The target was an aminotransferase, and the binder was a nanobody, numbered here sequentially along its chain.

Target sequence: MAELNGLPVESDVLLRLALTNYGHFTTMRVEDGRVRGLGLHLERLVRDCRAVFGAGLDTEAVRRYVRQAVAGESGPRIVRVTVLDPAVDLGRPAAADQPQVLVTVRPGAAVPQSPLRVKSVRHEREVPAVKHTGLFGALHARRACQLDGYDDALFVGADGRVSEGGTWNIGFIRRDGVVWPEAEALPGVTAALLRQREAGAGAPVTLDELPQMQAAFATNAAIGVRAVSHIDEVSLDTGHPLLARLREAYLAVPGERL

Starting nanobody: QVQLVESGGGLVQAGGSLRLSCVVSGSISSTDSFGWYRQAPGKQRELVAAITGIGRTNYVDSVKGRFTISKDNAKKTVYLQMNSLKPEDTADYFCNLLRIGRPVEEVWGQGTQVTVSS

Here is the predicted structure of the unmutated complex.
Amino acid sequence: MAELNGLPVESDVLLRLALTNYGHFTTMRVEDGRVRGLGLHLERLVRDCRAVFGAGLDTEAVRRYVRQAVAGESGPRIVRVTVLDPAVDLGRPAAADQPQVLVTVRPGAAVPQSPLRVKSVRHEREVPAVKHTGLFGALHARRACQLDGYDDALFVGADGRVSEGGTWNIGFIRRDGVVWPEAEALPGVTAALLRQREAGAGAPVTLDELPQMQAAFATNAAIGVRAVSHIDEVSLDTGHPLLARLREAYLAVPGERL
Amino acid sequence: QVQLVESGGGLVQAGGSLRLSCVVSGSISSTDSFGWYRQAPGKQRELVAAITGIGRTNYVDSVKGRFTISKDNAKKTVYLQMNSLKPEDTADYFCNLLRIGRPVEEVWGQGTQVTVSS
Repeated sequence: MAELNGLPVESDVLLRLALTNYGHFTTMRVEDGRVRGLGLHLERLVRDCRAVFGAGLDTEAVRRYVRQAVAGESGPRIVRVTVLDPAVDLGRPAAADQPQVLVTVRPGAAVPQSPLRVKSVRHEREVPAVKHTGLFGALHARRACQLDGYDDALFVGADGRVSEGGTWNIGFIRRDGVVWPEAEALPGVTAALLRQREAGAGAPVTLDELPQMQAAFATNAAIGVRAVSHIDEVSLDTGHPLLARLREAYLAVPGERL
Repeated sequence: QVQLVESGGGLVQAGGSLRLSCVVSGSISSTDSFGWYRQAPGKQRELVAAITGIGRTNYVDSVKGRFTISKDNAKKTVYLQMNSLKPEDTADYFCNLLRIGRPVEEVWGQGTQVTVSS
């Protein structure tokens, strides 16, 4: 299911996205017309739309498009809202300032909860504060890590700081407290919801500090909280009590009505 | 580091006008995007109007034709002229700066209260 501004999407719009890949998005789990962190998702869409297109985004229109797209569906859905301008042109991208809203819907599936084995990779996402559609670098890094026997990549910036995974935020547990890495990274909604509900601190984290960490976890809207068993050769406790508490805290977040 | 200070809020009768000001400390860049947001009690903070460094403006439908965003680069000030005010415009109004760079910066002001009496 795909709709553009609430109407059937034409193939030439999809082709333009594939050829230029200039836009931003958010992914939400919708259940019974409710979304955890809906306000944060919408605020990030507005902020990213200003950054990417120099345009305002009407959040009530976005809510209406999502409600329409999930209407008549039963059970949980994964909804992606992608903001793009079908008129974007490689030669004159500054003229792209009339964004439209593409909504795609798929069934919510059970999320594997097996711990992640990740490999550190020297990488920085372009414009890391924006959830943009330029996923090549993240996917290329993930692919390289998977060919090397890991599940995914964990990014380390030029400043030596651990920042994020390609599609998720990372958190750590040290001395029985949650530590959120301070680095240029996506301001993830799930991470924000957890930080609002559980005590923790922001601090720079380097690879040299990983042996001091008791546990680590990945977060995003699709996976919630997923334990990390390894970063490179460093083993981490996948059974730490704070991991279960974080999962429970996320699940306890009330859904906001569309 | 950039700071934003709003002023110009207050109590006004329905149909009246107010002009909000947002004074910017620090350097202003041609790539800066400024926005006015508002938050009514019990509601989500929402964008009201935005202006780019080159002066392009955007408005949400509920304020089009009534509100005007502008800026004065010499005074480092962003304005929101609010006309034909309605009780539903009652909210805290916040100035916001979004600077795309390395790093991306987002700065919020402390807000100024607008109350529109019936």

All structures and effects on binding below came from computer predictions, not from measurements.

The first variant, Gly35Glu/Thr52His, changed the starting design, which served as the reference. In CDR1, Gly35 only grazed the target's Arg50, while Thr52 in CDR2 rested on the target's Gly54. With these swaps, the complex was predicted to form far less readily. No reliable binding arrangement emerged. Both new side chains were larger, so crowding was plausible, but neither could be singled out.

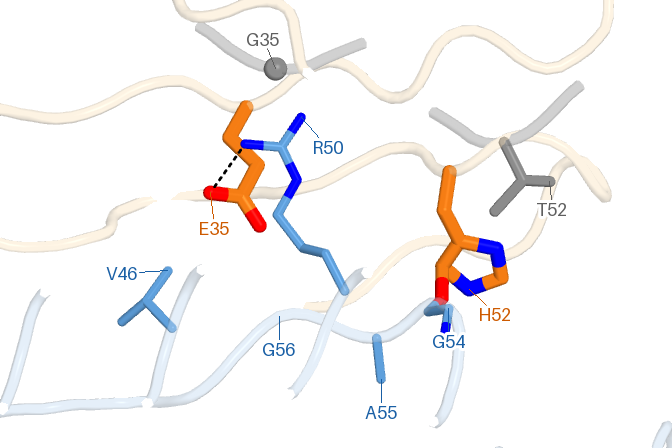
Gly35Glu/Thr52His near the target's Arg50 and Gly54, with old side chains in gray, new ones in orange and target residues in blue. These views use one predicted model apiece and draw its polar contacts as dashes; the discussion ignores those that don't recur across predictions.

Asn96Ser/Arg102Ser altered polar residues in CDR3. Asn96 hydrogen-bonded to the target's Arg50, and Arg102 formed a salt bridge with the target's Glu124. The variant's predicted affinity came out far behind the reference, with no dependable placement on the target. Serine is short and uncharged, so it may have failed to replace either interaction.

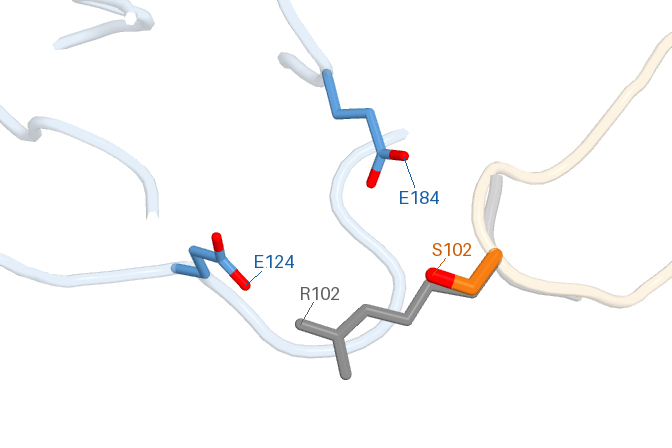
Arg102Ser overlaid on the reference pose, near the target's Glu124 and Glu184.

Next came Asn58Ser/Leu98Ala. Asn58 in CDR2 touched the target's Ala55, and Leu98 in CDR3 lay against the target's helical residues Arg47, Arg50 and Ala51. Introducing these swaps was expected to weaken binding greatly. The model could not settle on a complex. Trimming leucine may have removed useful nonpolar surface, though the accompanying serine left the cause open.

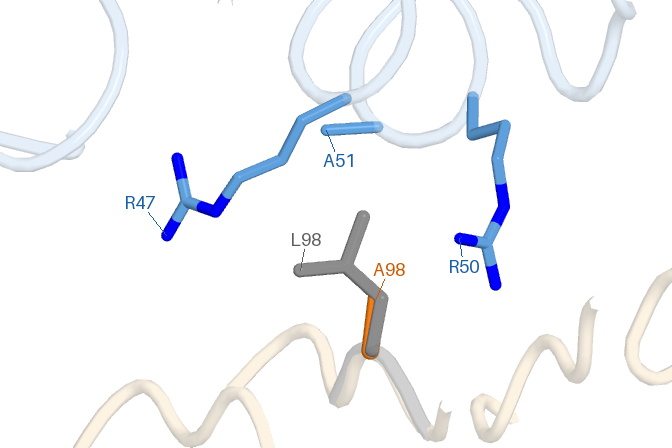
Leu98Ala overlaid on the reference pose, beside the target's Arg47, Arg50 and Ala51.

Arg102Tyr replaced only the arginine that paired with the target's Glu124. The prediction amounted to a clear setback. Tyrosine lay against the target's Glu126 and Val127 instead, and the binder's framework residue Gln44 lost its hydrogen bond to the backbone of the target's Gly39. The ring's new contacts apparently did not make up for the polar ones lost.

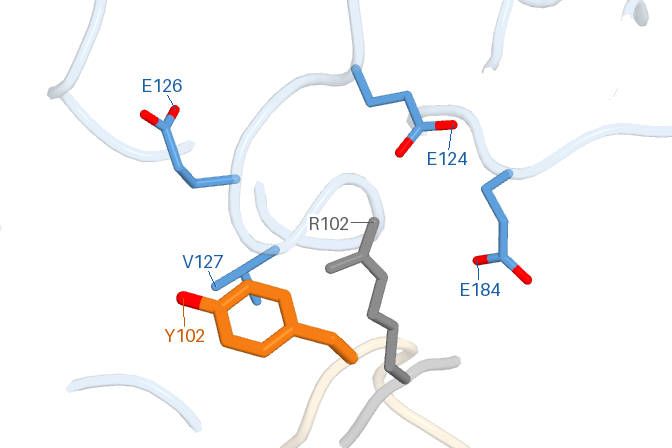
Arg102Tyr among the target's Glu124, Glu126, Val127 and Glu184.

Ser33Tyr changed a CDR1 serine that hydrogen-bonded to the target's Arg50 through both its backbone and its side chain. It yielded a binder predicted to grip the target far less firmly than the reference did. No trustworthy pose was found. Tyrosine also carries a hydroxyl, but probably held it too far out to take over serine's role.

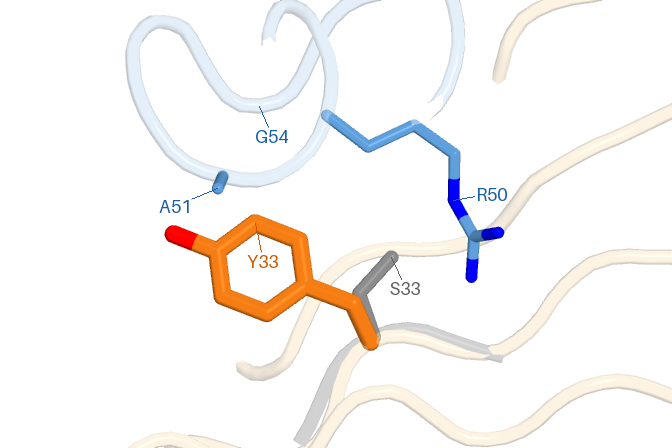
Ser33Tyr overlaid on the reference pose, near the target's Arg50, Ala51 and Gly54.

Pro103Arg/Val104Leu changed neighbors in CDR3, where Pro103 touched the target's Glu184 and Val104 touched the target's Ala129. After these swaps, the computed affinity was much higher, and the variant became the reference. Arg103 stayed against Glu184 and added a salt bridge to it. Leu104 kept Ala129 and also reached the target's Arg47 and Ala51. Charge pairing and broader packing could both have helped. The gain came even though the binder's Arg102 and Glu106 lost their salt bridges to the target's Glu124 and Arg47, respectively.

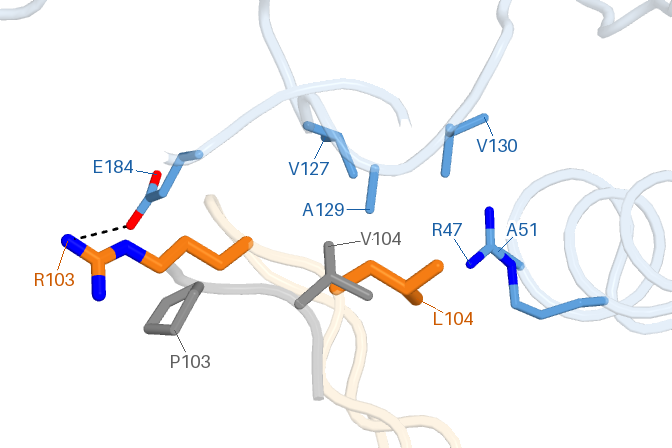
Pro103Arg/Val104Leu with the target's Arg47, Ala51, Ala129 and Glu184.

Ala50Pro changed a CDR2 alanine that, in this reference, only brushed the target's Arg50. The complex was predicted to form more readily, and the swap was carried forward. Proline pressed against Arg50 and the target's loop residues Ala55 and Gly56. The binder's Asn58 also gained contact with Gly56, and its Asp61 made a backbone hydrogen bond to the target's Asp58. The compact, rigid ring may have filled a gap and steadied CDR2.

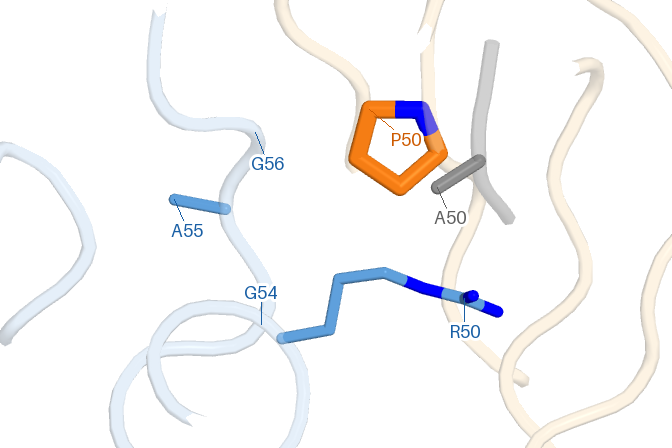
Ala50Pro beside the target's Arg50, Ala55 and Gly56.

Ser33Tyr/Asn58Phe brought in aromatic rings. Ser33 still hydrogen-bonded to the target's Arg50, while Asn58 touched the target's Ala55 and Gly56 and hydrogen-bonded to the latter's backbone. Against the reference, predicted affinity came out far behind. Tyr33 lay against the target's Arg50 and Gly54 and kept the backbone hydrogen bond, but lost the side-chain one. Phe58 retained only its packing on Gly56. Elsewhere, the binder's Arg56 lost a hydrogen bond to the backbone of the target's Ala94, and its Val60 and Asp61 lost contacts with the target's Asp58. Given its earlier result alone, Ser33Tyr was the likelier cause, though phenylalanine may have contributed.

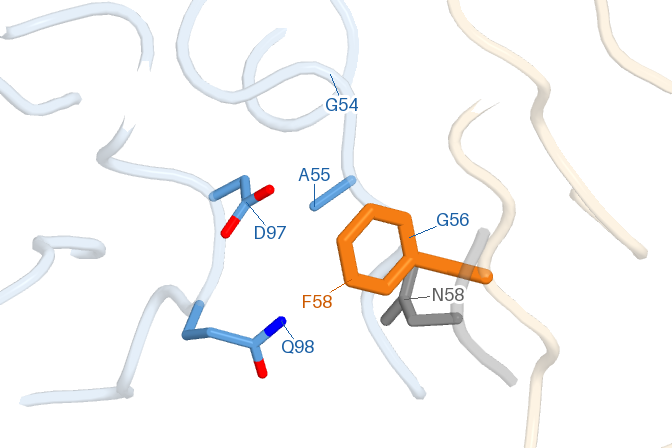
Asn58Phe near the target's Ala55, Gly56 and Asp97.

Asn58Trp replaced that same asparagine, with its contacts to the target's Ala55 and Gly56, and left Ser33 intact. Binding was expected to improve, and this variant became the reference. Tryptophan spread across the target's Gly56, Leu57 and Asp58. Its broad ring seemed to suit this loop well enough to offset the lost hydrogen bond. It did so even as the binder's Pro50 drew away from the target's Ala55 and Gly56, and its Val60 from the target's Asp58.

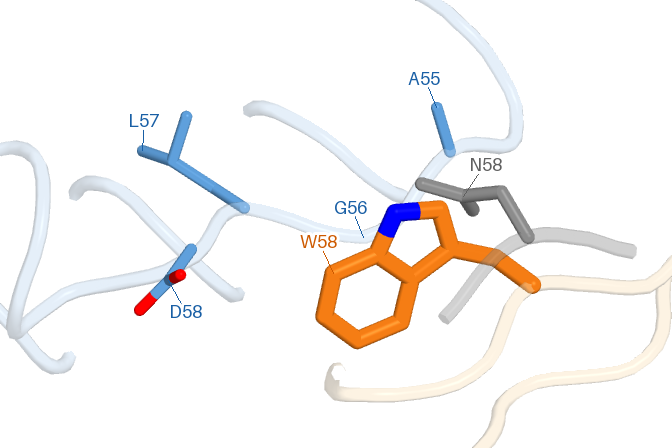
Asn58Trp along the target's loop from Ala55 to Asp58.

Glu106Gln removed the charge from a CDR3 residue that still leaned on the target's Arg47, though without a salt bridge. In the prediction, this was a large setback, and no convincing complex formed. Packing alone did not explain it, since glutamine is nearly the same size. The negative charge may still have been attracting the target's nearby arginines.

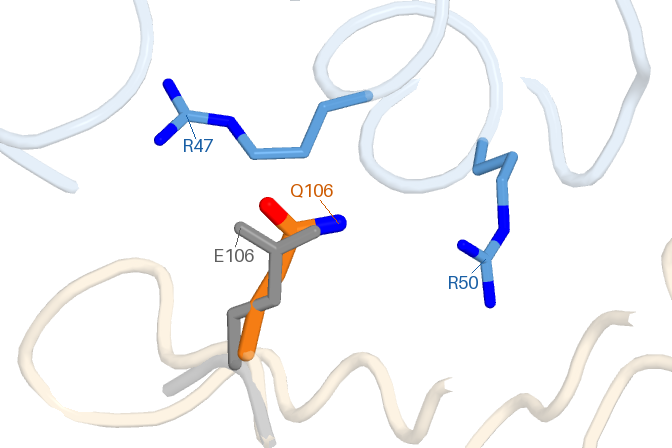
Glu106Gln overlaid on the reference pose, near the target's Arg47 and Arg50.

Leu104Ala shortened the side chain that spanned the target's Arg47, Ala51 and Ala129. The resulting binder had a far weaker predicted grip than the reference. Alanine made only glancing contact with the target's Ala129 and Glu184. Because Arg103 was still present, this suggested that leucine's reach mattered in its own right.

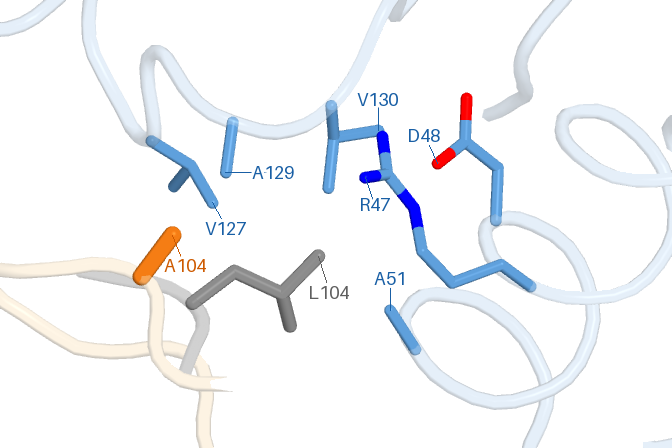
Leu104Ala facing the target's Arg47, Ala51 and Ala129.

Trp58Asn/Leu98Tyr restored asparagine where tryptophan covered the target's Gly56, Leu57 and Asp58, and enlarged the leucine resting on the target's Arg47, Arg50 and Ala51. Afterward, the modelled affinity was much lower, and the binder's placement was uncertain. An earlier reference had docked with Asn58 and differed from this variant only at position 98. That pointed to tyrosine, which was perhaps too bulky to sit against the helix.

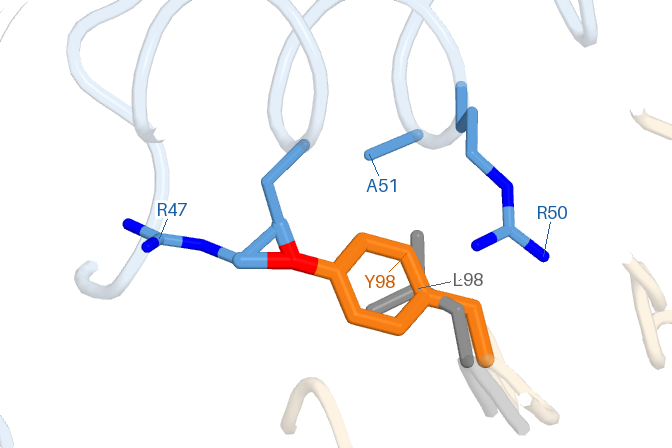
Leu98Tyr beside the target's Arg47, Arg50 and Ala51.

Leu98Asp put a negative charge in place of that leucine, next to the target's Arg47, Arg50 and Ala51. The complex was predicted to form far less readily, and no credible pose appeared. Aspartate might seem a natural partner for arginines, but their long stems also offer nonpolar surface. Leucine probably made use of that surface, whereas aspartate would have covered less and been costly to pull out of water.

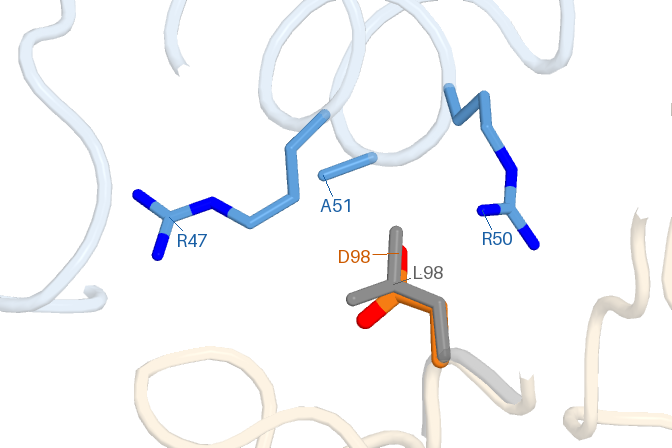
Leu98Asp overlaid on the reference pose, with the target's Arg47, Arg50 and Ala51.

Gly35Arg/Leu104Gly changed the glycine that skimmed the target's Arg50 and the leucine lying against the target's Arg47, Ala51 and Ala129. Its predicted affinity fell far behind the reference, again without a reliable structure. Losing leucine's packing may have been enough, as Leu104Ala suggested. Arg35 could also have crowded or repelled Arg50, but its effect was not isolated.

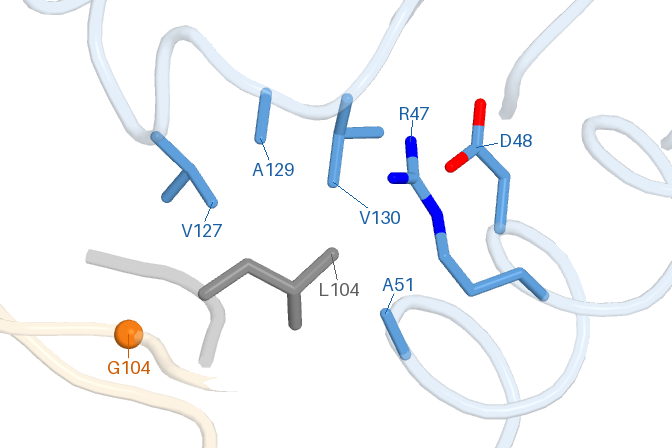
Leu104Gly overlaid on the reference pose, near the target's Arg47, Ala51 and Ala129.

The best design overall carried Ala50Pro/Asn58Trp/Pro103Arg/Val104Leu. It was predicted to bind far better than the starting nanobody, and its interface was modelled with confidence.

Final nanobody: QVQLVESGGGLVQAGGSLRLSCVVSGSISSTDSFGWYRQAPGKQRELVAPITGIGRTWYVDSVKGRFTISKDNAKKTVYLQMNSLKPEDTADYFCNLLRIGRRLEEVWGQGTQVTVSS

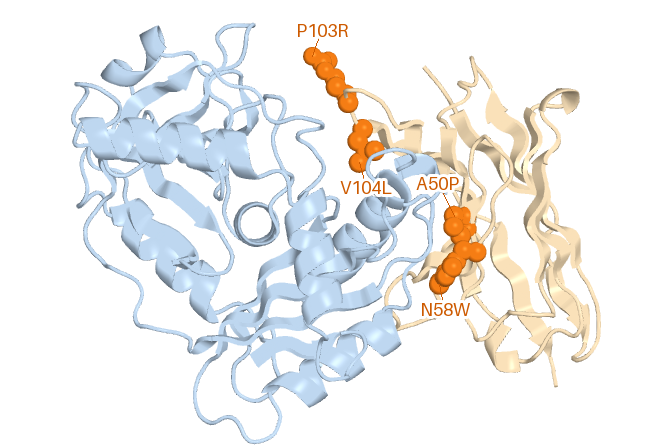
The whole final complex, with the target in pale blue, the binder in pale orange and the side chains that differ from the start as orange spheres.

The predictions favored a binder built around the target's helix bearing Arg47, Arg50 and Ala51. The binder's Ser33, Tyr37 and Asn96 supplied hydrogen bonds to Arg50. Medium-sized nonpolar side chains, Leu98 and Leu104, covered the helix, with Leu104 also reaching the target's Ala129. In CDR2, the predictions preferred a compact proline at position 50, against Arg50, and a broad tryptophan at 58, over the target's loop from Gly56 to Asp58. They also favored keeping the binder's Glu106 negative near Arg47. Arg103 offered a positive partner for the target's Glu184, although its benefit was never tested separately.

The swaps they argued against were tyrosine at binder positions 33 or 102, a charge or bulky ring at 98, a shorter side chain at 104, and a neutral replacement at 106. Large residues at 35 also looked risky, but were only tried alongside other swaps. Overall, the predictions favored fuller packing on the target's helix and neighboring loop, provided the hydrogen bonds around its Arg50 stayed intact.